# A minibinder on an AraC-type arabinose-binding/dimerisation domain

The target, an AraC-type arabinose-binding/dimerisation domain-containing protein from Hyellaceae: MEQNSLVKLLDFRQHQASHDFVPNPAVISSNLGKTIHLELHRQPEFETIEHQHIMHVIACGVTNTSAPGERFLDGKVCAERRELGDIAIIPAGIAHRCNWKVAAEFGILAVEPALLQQVSLGLVDSDRIELIPQFMNKQDQLIQGIFTTLKNESDRN

The starting 67-residue minibinder: MEELSEEERRERARMLNVYVRVLNGEDSDERYTEEEVEKLSEEEYEEGEKEFLRFLMERSDMFRRLN

A model of the two together, with the target as the first chain:
């Protein structure tokens, strides 16, 4: 294999980071943000190529319709239930890929690593706070609430 | 002082209002207008982002502490 195994690099700081990577453009995107970026997606059945992100990325289920599938993340593979509020954590620089076997709706929260590092140093003395790779099988109500709020703010046109 | 396009102003207002509702609750009356956002410095906007992240890090299990 001459070319390789290039891992696609996505940068949510760029205007169209997700546009060419998944079949549909984001339904809502804050892609002009500098350090925190939010998107809502509605995508058909799809399987991504292997990729990694410049920013830390959290994916979140945003409807009661789950989109189960598989994720290959940090050298491991896991089946994901992807129910409302479930989150996946894909830290910056970690290669991954995933699929969903039915149409899916999900939110994306992206955070600049340098900003996270600045904030974490202010919280504790010698401790560091890191995002650990996580499959989309565990709910986080606070993260879910971000996307509910994003939908509501966008509907205020 | 950085000039914002109309789209950038709108998106920043949306983001700050998301932060406000996350921090203060869904029924908060506090809102940022696009005009108020235009007057914010980059440092002031970044402080809003830091406050939001601090709130998440204190309350979300997705952040792991390394001792």
């Amino acid at each position: 294999m001459e070319q390789n195994s290039l891992v696609k690099l996505l940068d949510f700081r760029q205007h169209q980071a997700s546009h060419d990577f998944v079949p549909n453009p984001a339904v809502i995107s804050s892609n002009l943000g500098k350090t925190i970026h939010l998107e809502l997606h509605r995508q058909p059945e799809f399987e991504t190529i292997e990729h990694q992100h410049i920013m830390h990325v959290i994916a979140c289920g945003v409807t009661n319709t789950s989109a189960p599938g598989e994720r290959f993340l940090d050298g491991k593979v896991c089946a994901e239930r992807r129910e409302l509020g479930d989150i996946a954590i894909i830290p910056a620089g970690i290669a991954h890929r995933c699929n969903w076997k039915v149409a899916a709706e999900f939110g994306i929260l992206a955070v600049e690593p340098a900003l996270l590092q600045q904030v974490s140093l202010g919280l504790v003395d010698s401790d560091r706070i890191e995002l650990i790779p996580q499959f989309m099988n565990k709910q986080d109500q606070l993260i879910q609430g971000i996307f509910t709020t994003l939908k509501n703010e966008s509907d205020r046109n | 002082m950085e000039e914002l396009s109309e789209e950038e102003r709108r998106e920043r207002a949306r983001m700050l209002n998301v932060y406000v509702r996350v921090l203060n609750g869904e029924d908060s009356d506090e809102r940022y207008t696009e005009e108020e956002v235009e007057k914010l410095s980059e440092e002031e906007y970044e402080e809003g982002e830091k406050e939001f992240l601090r709130f998440l890090m204190e309350r979300s299990d997705m952040f792991r502490r390394l001792n």

The site was largely hydrophobic. Binder helix 1 ran from the target's loop at L32 to its helix bearing I146, T149, L150 and E153. Binder helix 3 lay against target I36, L115, V119 and L142. A loop then placed binder M62 and F63 among aliphatic side chains, and a short strand paired with the backbone of target R128 and E130.

All structures and binding outcomes here were computed, and none was measured. Swaps always refer to the binder, and each variant was built on the running best, initially the starting design.

## The polar rim

The first variant was N17→E/E42→L/R59→M. N17 had rested against target E153, R59 had grazed target L142, and E42 had no lasting contact. In silico, these swaps lowered affinity sharply. No reliable bound structure emerged, so the new contacts were unknown. A carboxylate beside target E153 may have been repelled, but that swap was never tested alone.

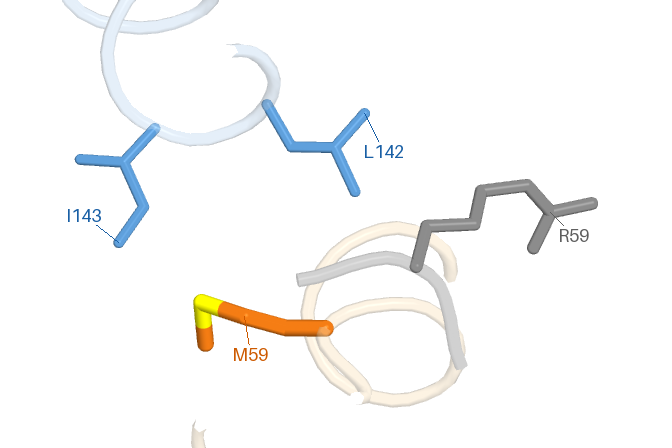
R59→M near target L142 and I143, with the old side chain gray, the new one orange and target residues blue. These views use one predicted model apiece and draw its polar contacts as dashes; only those that persist from model to model count as bonds in the text.

In E7→K/E42→D/R65→V, E7 had touched target L32, R65 had touched target I129, and E42 lay off the interface. Judged against the running best, the predicted hold was neither firmer nor looser, and the swaps were not kept. K7 only brushed target N31, and V65 target R128, suggesting that the original contacts contributed little.

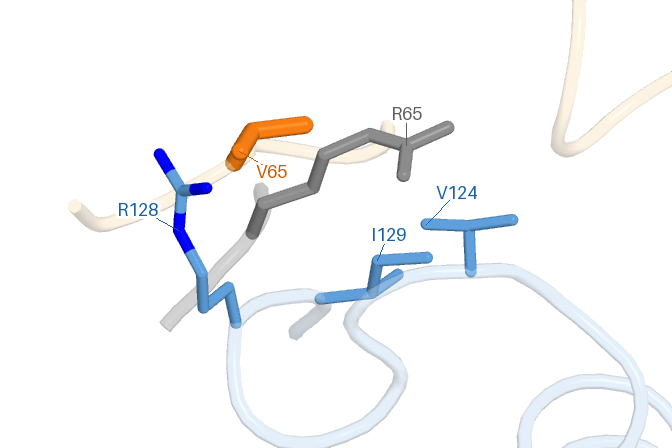
R65→V beside target V124, R128 and I129.

Next came R14→K/V18→R/E42→L/L66→F. R14 had touched target L150 and hydrogen-bonded to S154, V18 had nestled against target T149, L150 and E153, and L66 had paired with target R128. The predicted call was reduced binding. K14 lost contact, while F66 added a backbone bond to target D127. R18 formed a salt bridge with target E153, but binder R31 lost its own, so one charge pair may merely have replaced another.

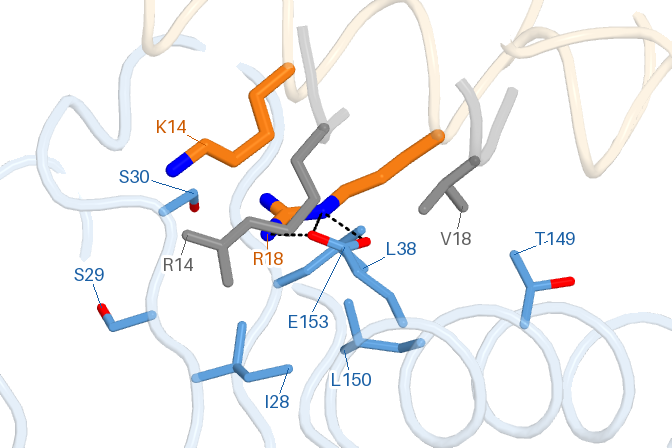
V18→R and R14→K near target T149, L150 and E153.

E2→K/E42→H/E49→R/R54→K changed two residues away from the target and two on it. E49 had hydrogen-bonded to target T35 and touched I36, and R54 had lain along target V119 and L123. This variant was a far worse predicted binder than the running best. K54 kept its partners. R49 still bonded to target T35 and reached the L32 backbone, but left I36. Binder E8 and E11 stopped packing against target L32, so the longer arginine may have crowded that loop.

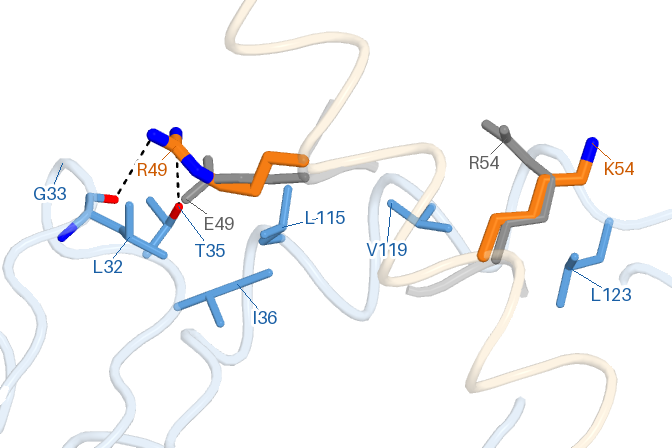
E49→R and R54→K with target L32, T35, I36, V119 and L123.

## Helix 1 and the target's E153 helix

In A13→L/R14→T/K50→R, A13 had been out of contact, R14 had engaged target L150 and S154, and K50 had touched target L115 and V119 while hydrogen-bonding to Q118. According to the structural model, binding increased, and this became the running best. L13 reached target N157, and T14 hydrogen-bonded to it while resting against E153. R50 kept the hydrophobic contacts without the hydrogen bond. A short, branched hydroxyl side chain may have suited the polar end of the target helix, though the credit was shared.

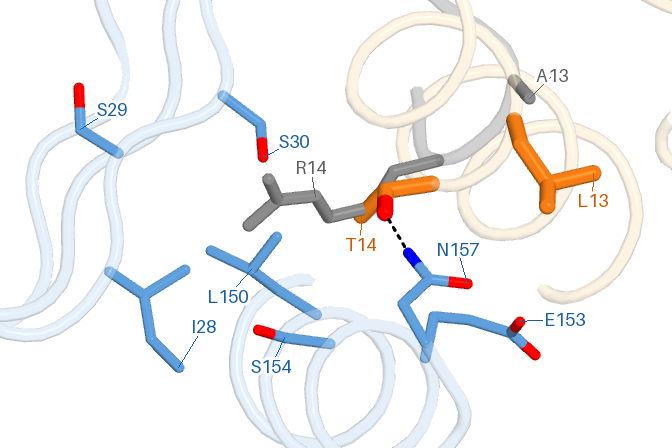
R14→T and A13→L near target E153, S154 and N157.

L13→F/Y45→M/F63→V altered L13, beside target N157, the non-contacting Y45, and F63, which sat among target L116, I129 and L131. The predicted effect on binding was a large reduction. F13 retained its partner and M45 found target L32, but V63 reached nothing, and binder M57 and M62 each lost a contact. Valine probably left a hydrophobic hollow unfilled.

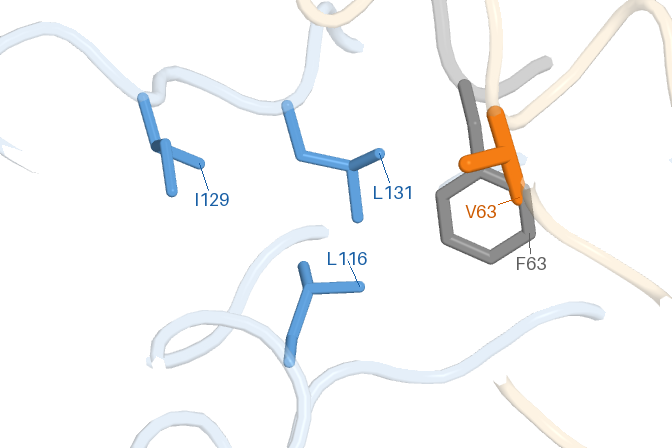
F63→V among target L116, I129 and L131.

E8→A/V18→Y/R65→Y replaced residues touching, respectively, target L32, the T149/L150/E153 patch and I129. In silico, affinity fell steeply. A8 lost contact, although both tyrosines gained partners, Y18 reaching target L38 and I146, and Y65 target V124 and S126. Binder T14 lost its hydrogen bond, and N17 and R21 lost packing, as though the ring at 18 had wedged the helices apart.

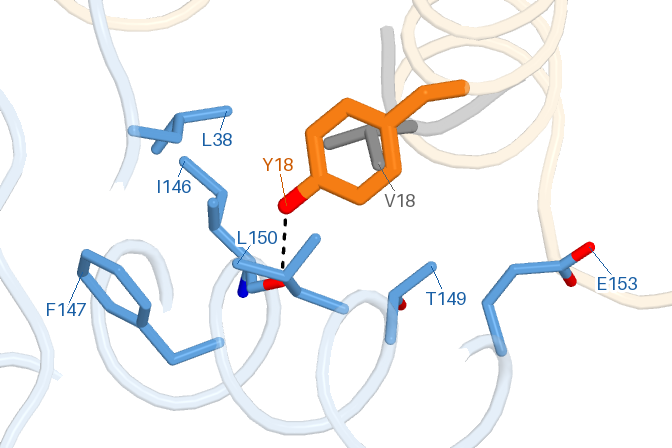
V18→Y among target L38, I146, T149 and L150.

In R12→Y/T14→S/R59→Y/R65→Y, R12 had been free of the target, T14 had engaged target E153 and N157, R59 had skimmed L142, and R65 had started out against I129. Against the running best, the modelled hold was much looser. Y12 met target L32, Y59 stayed marginal and Y65 touched nothing. S14 hardly reached its partners, suggesting that threonine's methyl group helped seat the hydroxyl.

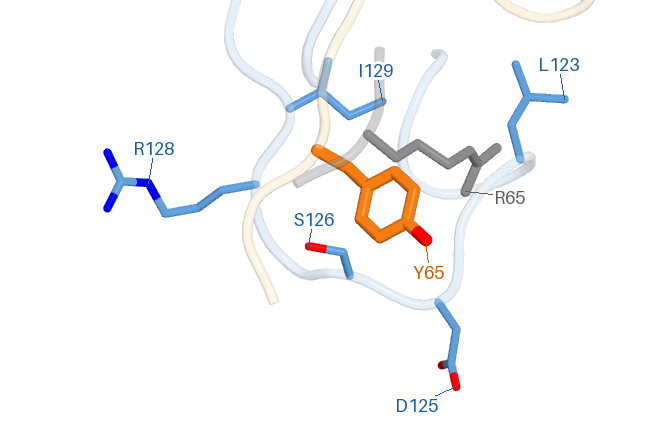
R65→Y near target S126, R128 and I129.

## The binder's loop and strand

The next variant was V22→I/M57→A/R59→H/M62→T. V22 had touched target I146, M57 had spanned target L116, V119, S120 and I129, and R59 had grazed L142. M62 had lain among target I58, I87, I89 and I143. The prediction was enhanced binding, making this the running best. I22 and H59 behaved like their predecessors, and A57 only brushed target I129. T62 kept target I58 and I89 and hydrogen-bonded to D140 through both side chain and backbone. Binder F63 gained target I58, and R65 a salt bridge to D127. Smaller side chains plausibly let the loop settle onto a polar anchor.

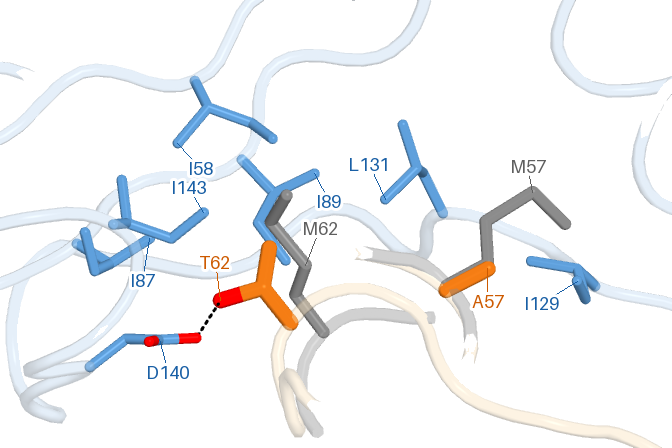
M62→T and M57→A near target I58, I89, I129 and D140.

In L13→F/R21→L/S60→G/R65→Q, L13 had touched target N157 and R21 target T149, while S60 had hydrogen-bonded to target D140 and R65 had formed the D127 salt bridge. The variant was predicted to be a worse binder. F13 kept its contact and L21 added target E153, but G60 and Q65 made only glancing ones. Binder T62 also lost its backbone bond to target D140, so weaker polar anchoring was a likely cause.

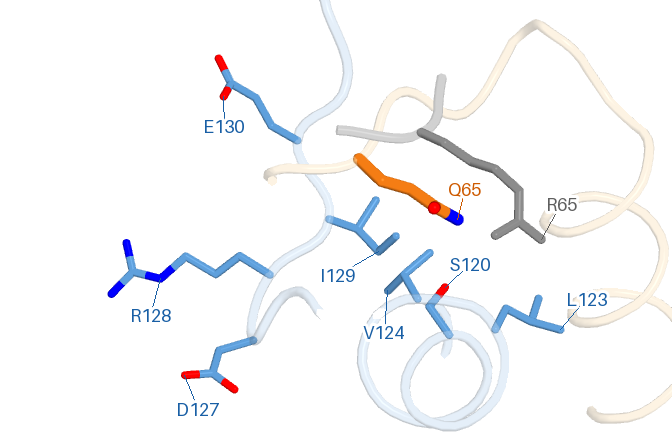
R65→Q near target D127, R128 and E130.

## Helix 3 and the target's L32 loop

R21→L/E49→W/R50→L/R64→M removed four charges. R21 had touched target T149, E49 target T35 and I36, and R50 target L115, while R64 had paired with the target's E130 backbone. According to the structural model, binding decreased. L21 and L50 each gained a neighbour, but M64 lost its strand pairing. W49 traded its partners for target L32, which binder E7 and E8 no longer reached. Added hydrophobic contact apparently could not replace the lost hydrogen bonds.

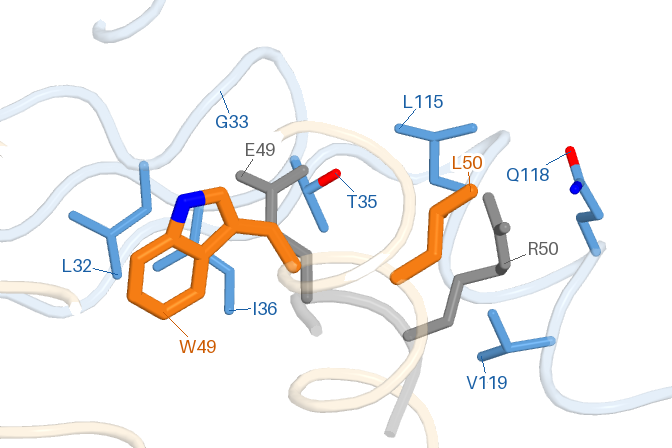
R50→L and E49→W with target L32, T35, L115 and V119.

In E7→M/L13→F/Y19→L/R54→W, E7 had touched target L32, L13 had met N157, Y19 had skimmed I36, and R54 had covered V119 and L123. The computed effect was a large reduction in binding. F13 and W54 kept their partners, while M7 and L19 had none. Binder E11 lost hydrogen bonds to the backbone of target N31 and L32, which may have loosened helix 1.

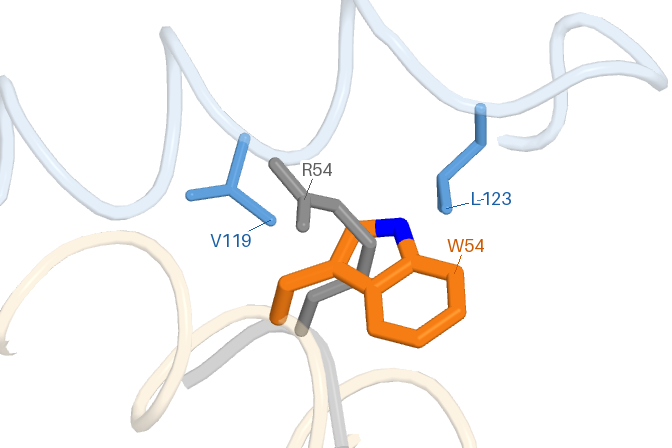
R54→W against target V119 and L123.

M15→A/F52→M/F63→W changed the hydrophobic core. M15 had touched target S30 and L38, F52 target I36 and I146, and F63 target I58, L116, I129 and L131. In silico, affinity dropped greatly. A15 scarcely reached the target, M52 kept both partners, and W63 exchanged target I129 for I143. Binder E11 again lost bonds to the target loop. A cavity at 15 or an oversized ring at 63 could each have contributed.

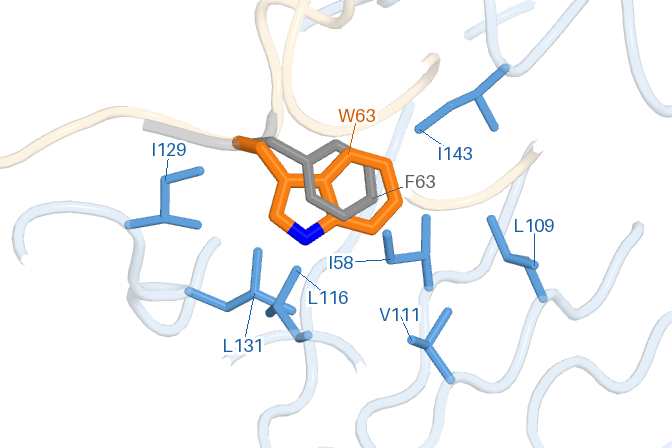
F63→W among target I58, L116, I129, L131 and I143.

L13→M/Y19→W/R21→Y/R54→Y replaced residues beside target N157, I36, T149 and V119/L123, respectively. Compared with the running best, the predicted hold was far looser. The tyrosines merely kept the old contacts, M13 receded and W19 touched nothing. Binder E11 once more lost bonds to the target loop, though the local contacts did not explain why.

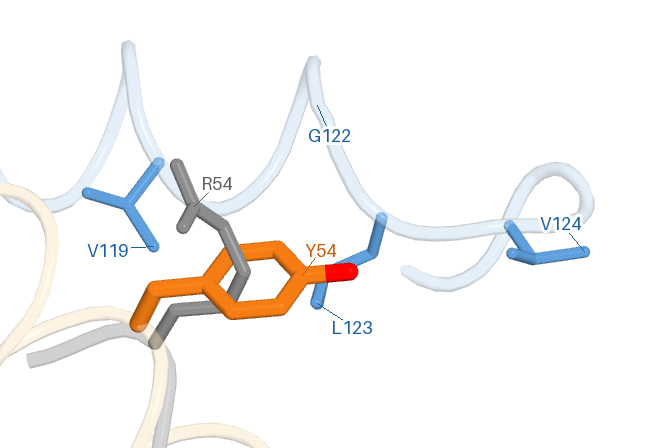
R54→Y beside target V119 and L123.

In E8→M/E11→K/N17→V/F52→A, E8 had touched target L32, and E11 had hydrogen-bonded to the backbone of target N31, L32 and G33. N17 had met target E153, and F52 had bridged target I36 and I146. The predicted call was greatly reduced binding. M8 and V17 held their contacts, but K11 shifted to target S29 and S30, and A52 touched nothing. Lysine cannot accept hydrogen bonds from backbone amides as glutamate can, and alanine probably left a gap in the core.

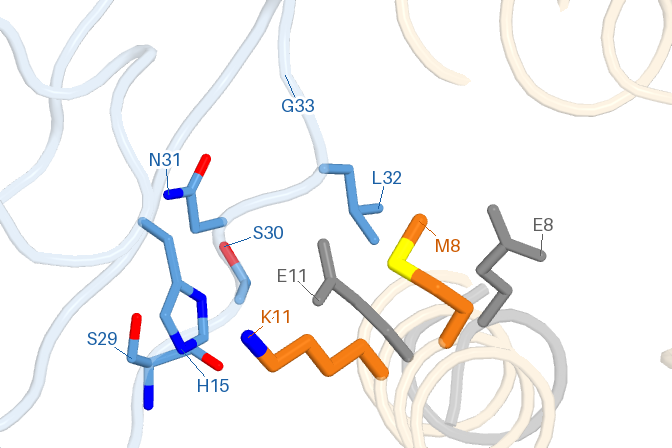
E11→K and E8→M along target S29 to G33.

## The central patch and its borders

In R21→K/L53→I/D61→P/L66→F, R21 had touched target T149, and L53 had sat among target V111, L115, L116 and V119. D61 had grazed target K138 and D140, and L66 had paired with target R128. This variant was a better predicted binder and became the running best. K21 kept its contact, I53 traded target L116 for I36, and P61 rested against target D140. F66 added a backbone bond to target D127, although binder R65 lost its salt bridge there. Proline may have stiffened the loop while removing a carboxylate beside target D140. F66 had also appeared in an earlier, weaker variant, so it did not guarantee a gain.

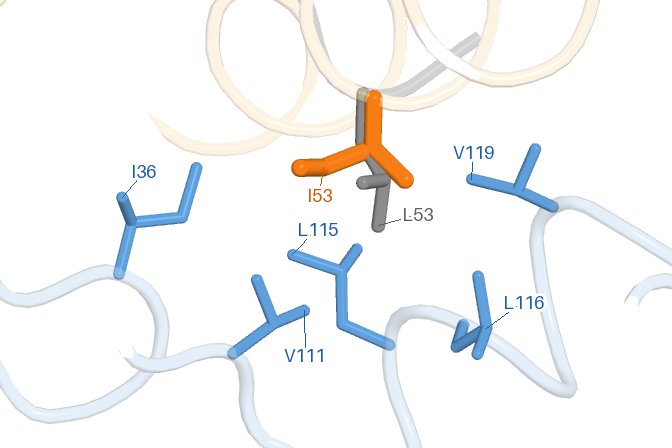
L53→I among target I36, V111, L115, L116 and V119.

In E7→S/T14→H/M15→V/F66→R, E7 had touched target L32, T14 had bonded to N157, M15 had reached S30, I36 and L38, and F66 had paired with D127 and R128. The structural model indicated decreased binding. H14 bonded to the target's E153 backbone instead, V15 fell short, and S7 and R66 lost contact. Binder R64 also lost its bond to target E130, so the strand had probably peeled away.

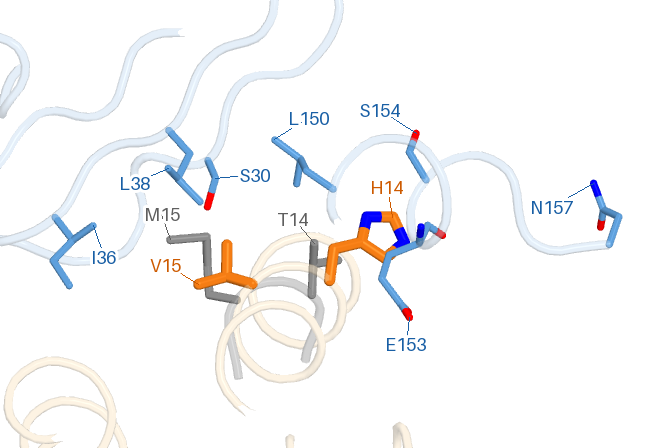
T14→H and M15→V near target S30, L38, E153 and N157.

E11→L/I53→M/E58→V/S60→W altered E11, bonded to the target's L32 loop, I53 in the central patch, E58, which grazed target L123, and S60, bonded to target D140. Relative to the running best, the predicted effect was a reduction in binding. M53 added target L116, V58 settled against L123, and W60 kept the D140 bond while reaching I58, L142 and I143. L11, however, could make none of glutamate's hydrogen bonds, and binder R50, R54 and L56 each lost a contact. Those losses seemingly outweighed the added packing.

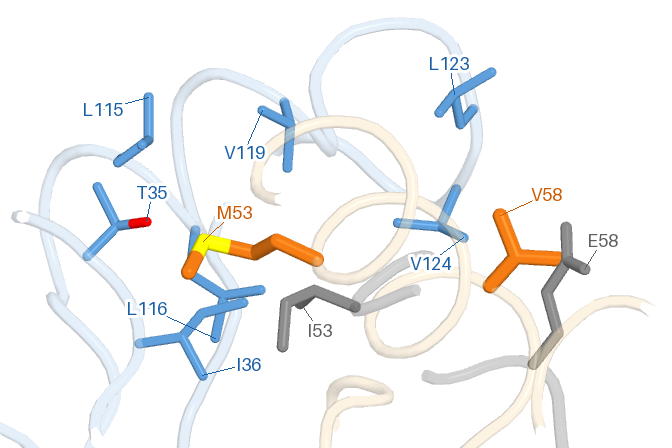
I53→M and E58→V near target I36, L115, V119 and L123.

## What the target wants

The best design carried A13→L/R14→T/R21→K/V22→I/K50→R/L53→I/M57→A/R59→H/D61→P/M62→T/L66→F. It was predicted to bind far better than the start, with a confidently modelled interface.

Its sequence: MEELSEEERRERLTMLNVYVKILNGEDSDERYTEEEVEKLSEEEYEEGEREFIRFLAEHSPTFRRFN

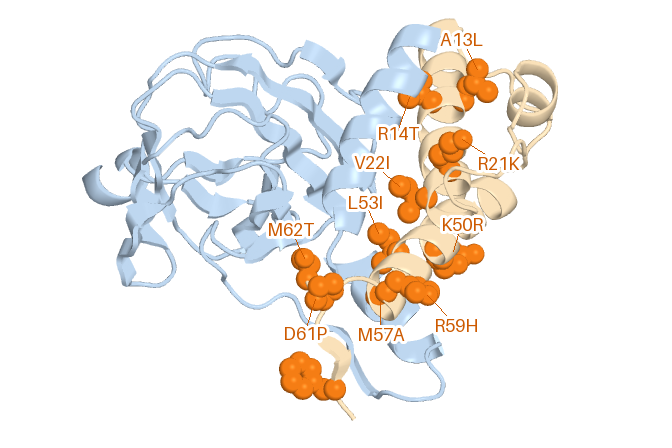
The final complex, with the target pale blue, the binder pale orange and side chains differing from the start as orange spheres.

Because swaps always came in groups, individual preferences remained inferences. The predictions favored a closely fitted hydrophobic core: binder M15 reaching target I36 and L38, a compact V18 against L150, F52 between I36 and I146, an aliphatic residue at 53 against L115 and V119, and F63 among L116, I129 and L131.

Around that core, they favored specific polar anchors: binder E11 on the target's L32 loop, T14 at N157, E49 at T35, and S60 and T62 at D140. The short A57 and rigid P61 accompanied these, along with a strand pairing through R64 and F66 with target D127, R128 and E130.

The predictions disfavored variants that shrank binder positions 15, 52 or 63, enlarged 18 or 63, placed aromatics at 13, 54 or 65, or replaced the glutamates at 11 and 49. Extra contacts generally did not help when the polar anchors were lost in making them.